# A minibinder against a CarD-like domain

The surface covered by the binder centred on an exposed β-strand, with loops and aromatic and aliphatic side chains around it. It belonged to a CarD-like/TRCF RNAP-interacting domain-containing protein from Eubacteriales.

Target sequence: MFAVGEYVYYASEGVCRVADICRAPLSGMPADRLYYVLHPFRNNGGVLYVPTDSESVFLRRLLTTEEANRLLNEIPAMEAFEEPNAKALRLRYTEAMHTHAPSEWVRVIKTVRERVSRMRGSSRAQRISETERGFAEDAKRYLYAELSLALDVPVGEMEQYIRSHIEACPA

Starting binder, 82 residues: MSRRIRARVSVLPVDPDSDGDDAAFIIVVEYEADDGDLLGLPVWRVRRDPAERRRDLERVREYFEERGLPEEYEAVLRRIER

The binder's third strand paired with the target's, Leu41 to target Tyr49 and Val43 to target Val47, while its first helix reached charged residues nearby. All structures and outcomes here came from a computational model, and none was measured in an assay. Every mutation was in the binder, and each design was compared with the baseline, the best design up to that point.

## Leu38→Ile and Leu39→Phe

Leu38, in a loop, rested on target Tyr35 and Pro51. Leu39, on the third strand, lay against target Ser56 and made a backbone hydrogen bond to target Tyr10.

The model judged this design less likely to bind. Ile38 traded its packing for a backbone hydrogen bond to target Arg33. Phe39 reached target Val57 but lost the Tyr10 bond, and Leu41 left target Leu26. New contacts from Arg3 and Asp37 to target Ser56 apparently did not make up for these losses.

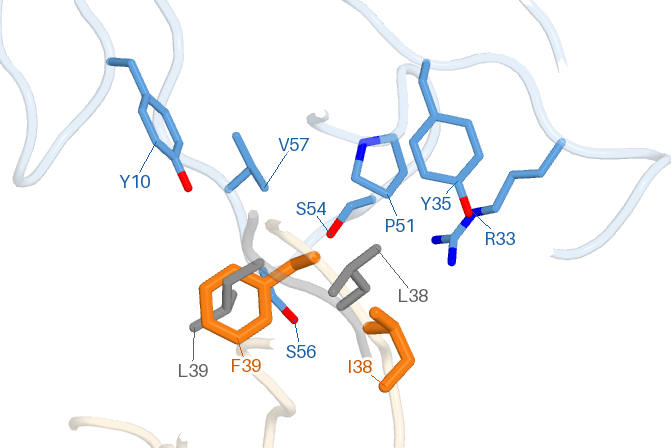
Leu38→Ile and Leu39→Phe near target Tyr10, Tyr35, Pro51 and Ser56, with old side chains gray, new ones orange and target residues blue. Dashes in these pictures mark polar contacts in a single prediction; some don't hold up in repeat predictions, and the text doesn't count them.

## Leu38→Tyr and Glu66→Arg

Leu38 covered target Tyr35 and Pro51, and Glu66, on the first helix, formed a salt bridge with target Arg42.

Binding became far less likely by the model, which could not place the binder with confidence. Arginine facing arginine may have been repulsive, and tyrosine may have fitted the leucine site poorly.

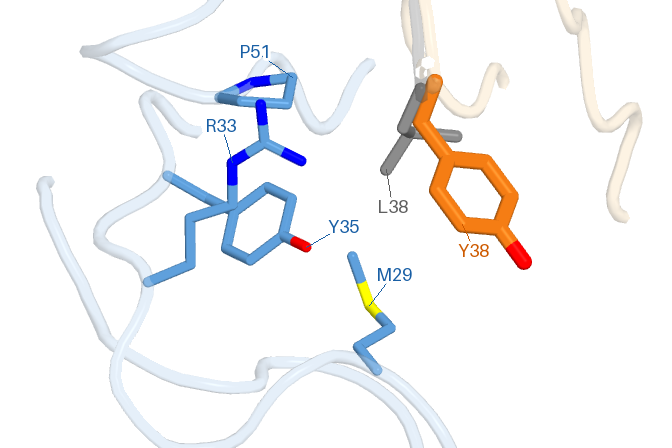
Leu38→Tyr with target Met29, Arg33, Tyr35 and Pro51.

## Arg59→Pro and Glu66→Ile

Both sites lay on the first helix, Arg59 against target Asn44 and Glu66 paired with target Arg42.

The predicted likelihood of binding fell. Pro59 only grazed target Asn43 and Gly45, and Ile66 found no lasting partner. Tyr63 lost its hydrogen bond to target Glu13, and packing by Leu38 and Trp44 thinned. The missing salt bridge could have been responsible, as could proline's tendency to disrupt helices.

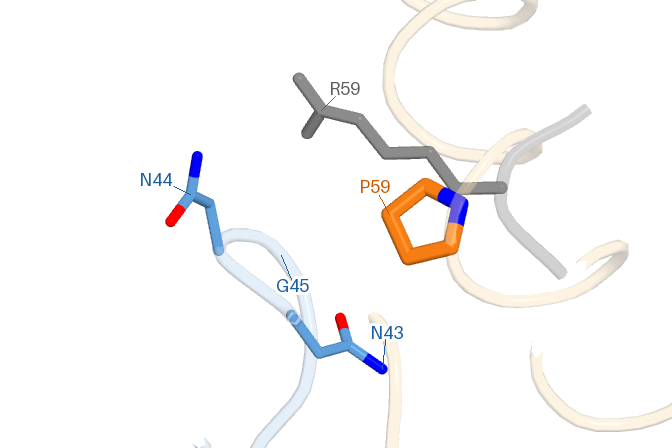
Arg59→Pro beside target Asn43, Asn44 and Gly45.

## Leu41→Trp and Val43→Glu

These residues held the strand pairing. Leu41 also nestled among target Leu26, Met29 and Tyr49, and Val43 leaned on the same tyrosine.

By the model, the design was far less likely to bind, and no reliable arrangement of the complex emerged. Tryptophan may have crowded the hydrophobic patch, while glutamate brought a charge to it and favored strands less than valine.

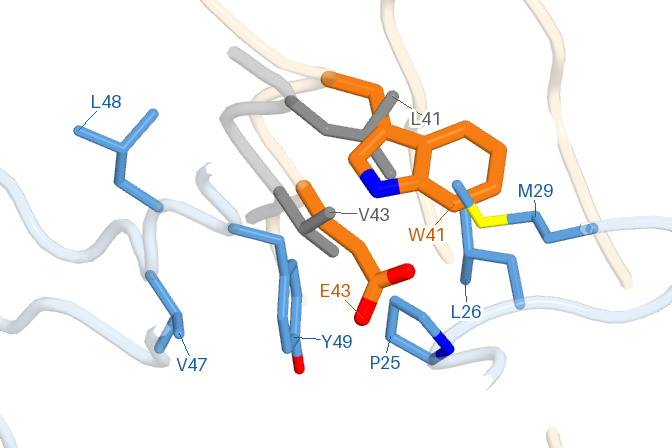
Leu41→Trp and Val43→Glu, laid onto the baseline's pose, with target Leu26, Met29, Val47 and Tyr49.

## Arg3→His and Leu39→His

Arg3, in a loop, had no steady partner on the target. Leu39 touched target Ser56 and bonded through its backbone to target Tyr10.

The modelled chance of binding dropped sharply, and the binder's placement became uncertain. A polar ring at the interface position 39 was the more obvious suspect, though neither mutation was tried alone.

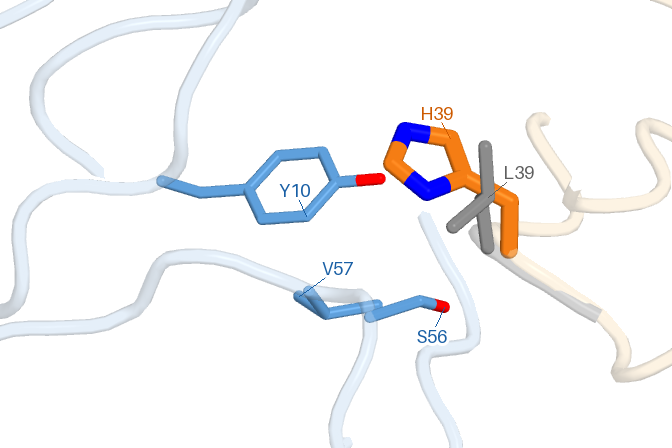
Leu39→His with target Tyr10, Ser56 and Val57.

## Ile27→Tyr and Ala33→Ser

Both residues belonged to the second strand. Ile27 made no regular target contact, and Ala33 just brushed target Ser56.

The model rated binding far less likely and gave no trustworthy pose. The contacts did not explain this, although the binder's own fold may have been disturbed.

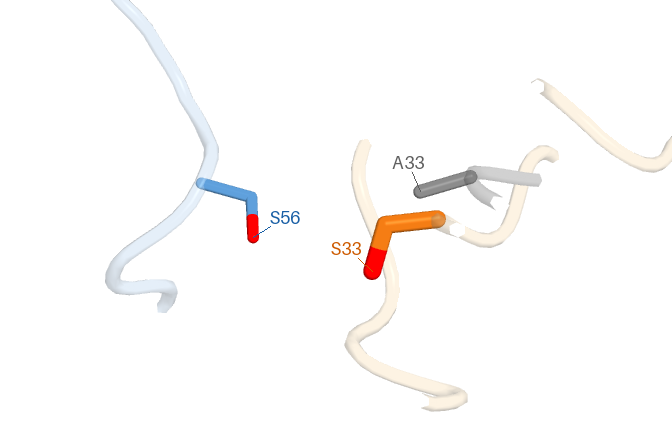
Ala33→Ser beside target Ser56.

## Ala33→Asp and Gly40→Ala

Ala33 lay at the fringe, near target Ser56. Gly40, on the third strand, skimmed target Tyr10, Leu48, Tyr49 and Val50.

This design was about as likely to bind as the baseline, by the model, and was not kept. Asp33 hydrogen-bonded to Ser56, Ala40 added only a light touch on target Pro51, and Tyr63 lost its bond to target Glu13. Small gains and losses may have cancelled.

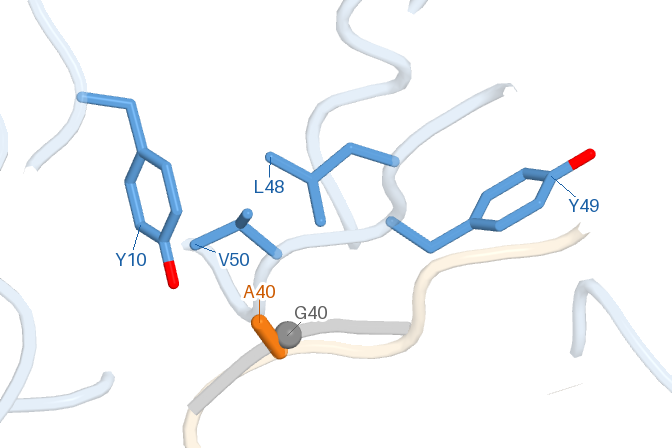
Gly40→Ala with target Tyr10, Leu48, Tyr49 and Val50.

## Leu41→Met and Arg59→Lys

Leu41 sat among target Leu26, Met29 and Tyr49, and Arg59 lay along target Asn44.

The model found this design more likely to bind, and it became the baseline. Met41 kept the strand pairing and leucine's partners while extending to target Pro25. Lys59 still met Asn44, though Leu38 slipped off target Tyr35. Methionine's longer, flexible chain plausibly suited the patch better, but lysine may also have contributed.

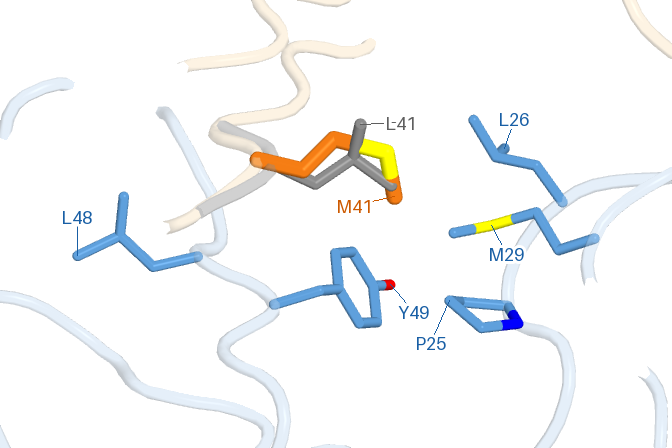
Leu41→Met among target Pro25, Leu26, Met29 and Tyr49.

## Gly40→Ser and Tyr63→Trp

Gly40 lightly touched target Tyr10, Tyr49 and Val50, while Tyr63, on the first helix, hydrogen-bonded to target Glu13.

Binding was predicted to be far less likely. Yet Ser40 packed against Tyr10 and hydrogen-bonded to it, and Trp63 kept a bond to Glu13. The contacts offered no explanation, and showed that an added hydrogen bond need not mean a better design.

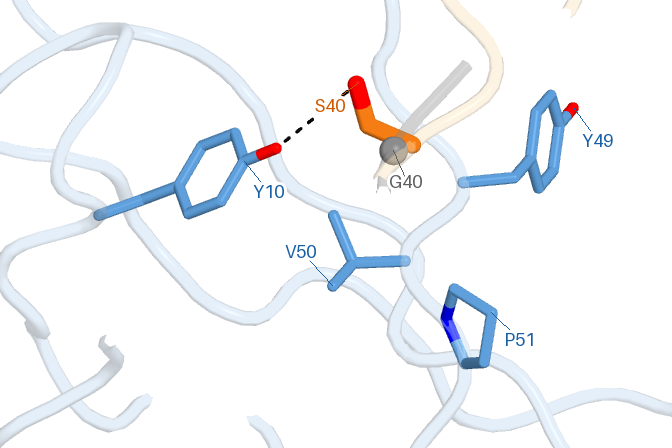
Gly40→Ser with target Tyr10, Tyr49, Val50 and Pro51.

## Pro42→Met and Trp44→Phe

On the third strand, Pro42 touched target Leu48. Trp44 covered target Gly45 and Gly46 and hydrogen-bonded to the backbone of target Asn44.

The likelihood of binding rose, by the model, and both mutations joined Met41 and Lys59 in the new baseline. Met42 spread across target Glu13, Gly46, Val47 and Leu48. Phe44 gave up the hydrogen bond but lay against Asn44 and both glycines, and Leu38 regained target Tyr35. Methionine probably offered more packing surface and suited a strand better than proline, while phenylalanine preserved a flat face for the loop. Their shares could not be separated.

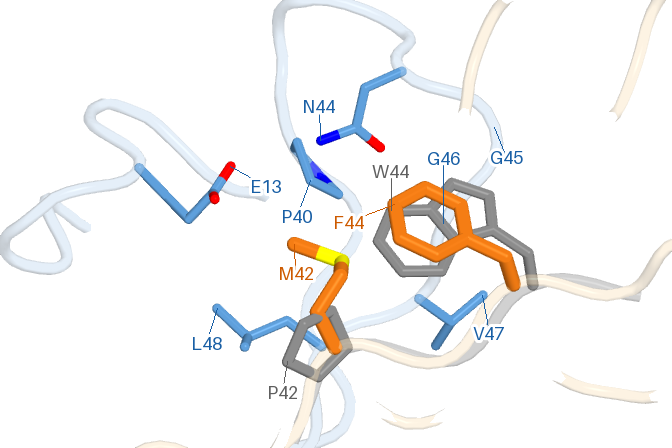
Pro42→Met and Trp44→Phe with target Glu13, Asn44, Gly45, Gly46, Val47 and Leu48.

## Leu39→Ile and Arg67→Leu

Leu39 now touched target Ser56 and Val57, besides bonding to target Tyr10. Arg67, on the first helix, formed a salt bridge with target Glu13 and a hydrogen bond to the backbone of target Ser12.

The model saw little change in the likelihood of binding, so the baseline stood. Ile39 reproduced leucine's contacts, whereas Leu67 had no stable ones. Arginine's polar links therefore seemed dispensable, at least alongside Ile39.

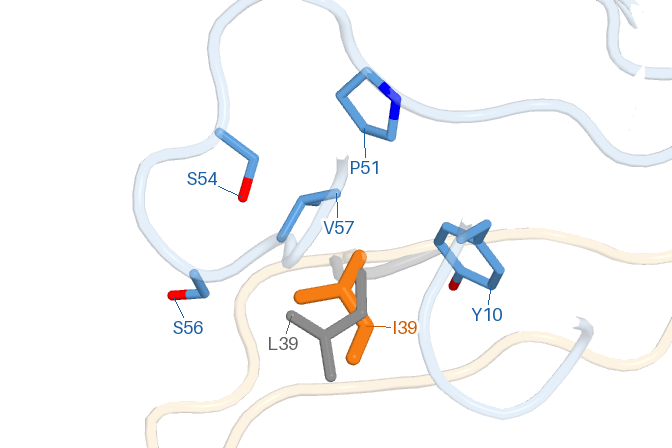
Leu39→Ile with target Tyr10, Ser56 and Val57.

## Leu38→Glu and Leu39→Thr

The neighboring leucines covered target Tyr35 and Pro51, and target Ser56 and Val57, respectively.

This pair left the design less likely to bind, by the model. Glu38 scarcely reached Ser56, and Thr39 kept only the backbone bond to target Tyr10. The binder shifted, and Asp37 lost its links to target Arg33 and Ser54. The leucines' nonpolar packing had probably helped hold this end in place.

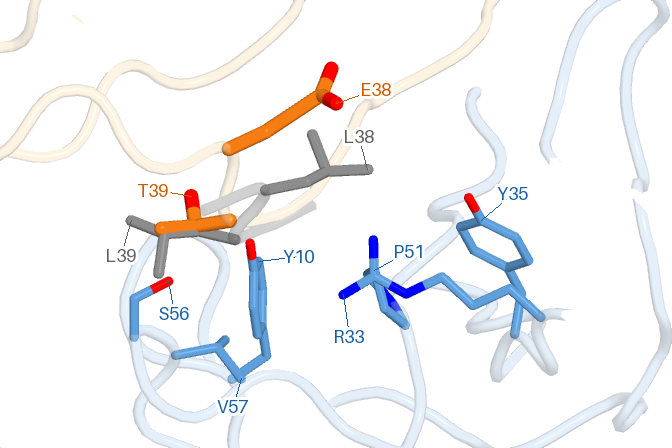
Leu38→Glu and Leu39→Thr with target Tyr10, Arg33, Tyr35, Pro51, Ser56 and Val57.

## Leu39→Phe and Met41→Ala

Leu39 lay against target Ser56 and Val57, and Met41 filled the space by target Leu26, Met29 and Tyr49.

The model lowered the chance of binding. Phe39 kept its predecessor's contacts and added packing on target Tyr10, but Ala41 retained only the strand pairing. Val43 took over from Val28 against Leu26, and Leu38 left target Tyr35. Emptying the hydrophobic patch was the likeliest cause, although the earlier Phe39 design had also fared poorly.

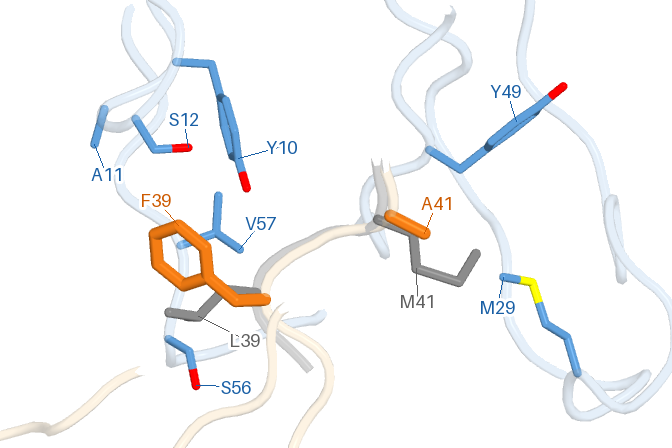
Leu39→Phe and Met41→Ala with target Tyr10, Met29, Tyr49, Ser56 and Val57.

## Leu38→Tyr and Phe44→Leu

Leu38 rested on target Tyr35 and Pro51, and Phe44 on the target loop from Asn44 to Gly46.

By the model, binding was far less likely. Tyr38 kept Pro51 but exchanged Tyr35 for target Pro30, and Leu44 made only glancing contact with the loop. Val28 and Met41 both lost target Leu26. Packing seemed to have loosened at both ends of the strand.

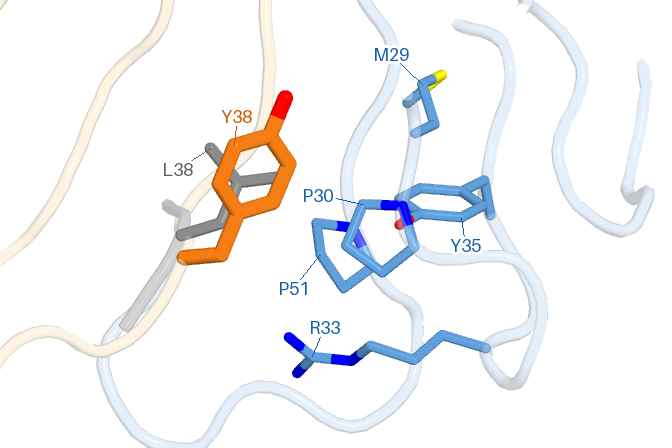
Leu38→Tyr with target Met29, Pro30, Tyr35 and Pro51.

## Leu38→Met and Phe44→Gln

Leu38 again started on target Tyr35 and Pro51, with Phe44 over target Asn44, Gly45 and Gly46.

The design came out far less likely to bind in the model. Met38 preserved leucine's packing and added a backbone hydrogen bond to target Ser54. Gln44 bonded to and touched only Gly46. Tyr63 settled against target Glu13, while Met42 lost that residue and target Val47. With position 38 still packed, the missing aromatic ring was the more plausible cause.

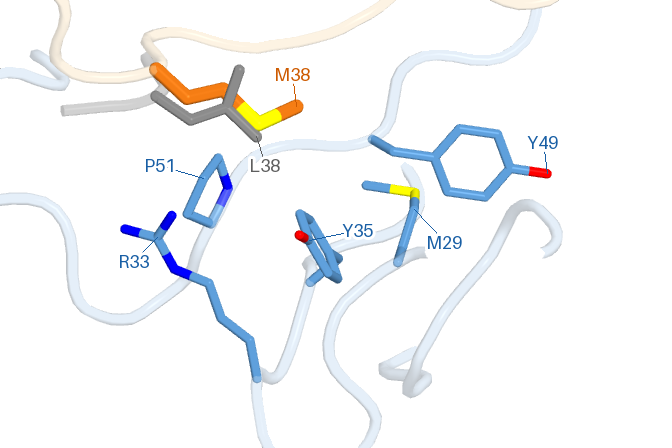
Leu38→Met with target Met29, Arg33, Tyr35 and Pro51.

## What the predictions favored

The best design carried Leu41→Met, Pro42→Met, Trp44→Phe and Arg59→Lys. The model placed it confidently and judged it far more likely to bind than the starting binder.

Final sequence: MSRRIRARVSVLPVDPDSDGDDAAFIIVVEYEADDGDLLGMMVFRVRRDPAERRRDLEKVREYFEERGLPEEYEAVLRRIER

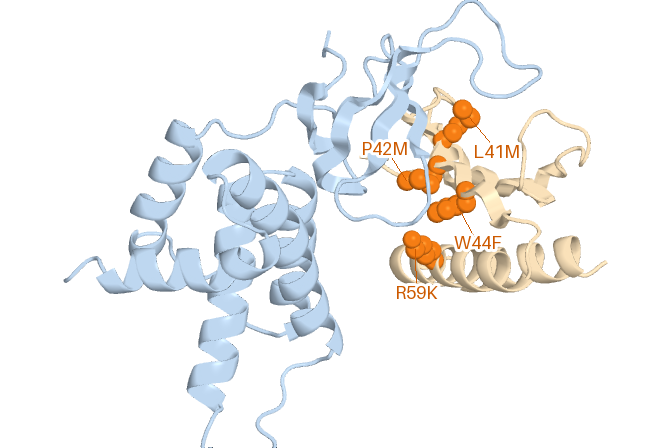
The final complex, with the target pale blue, the binder pale orange and the mutated side chains as orange spheres.

Because mutations came in pairs, preferences at single positions remained inferences. The predictions favored a binder strand paired with target Val47 and Tyr49 and lined with nonpolar side chains. These were a flexible methionine at 41 for target Leu26, Met29 and Tyr49, methionine at 42 over target Leu48, valine at 43, and an aromatic ring at 44 on the target's glycine loop. Leucine at 38 suited target Tyr35 and Pro51, and leucine or isoleucine at 39 suited target Ser56 and Val57.

Around this core, the favored designs kept Asp37 opposite target Arg33, Glu66 opposite target Arg42, and lysine at 59 on target Asn44, while Arg67 appeared replaceable. The predictions argued against polar side chains at 38, 39 or 43, aromatic rings at 38 or 39, very large or very small residues at 41, loss of the ring at 44, and proline in the first helix.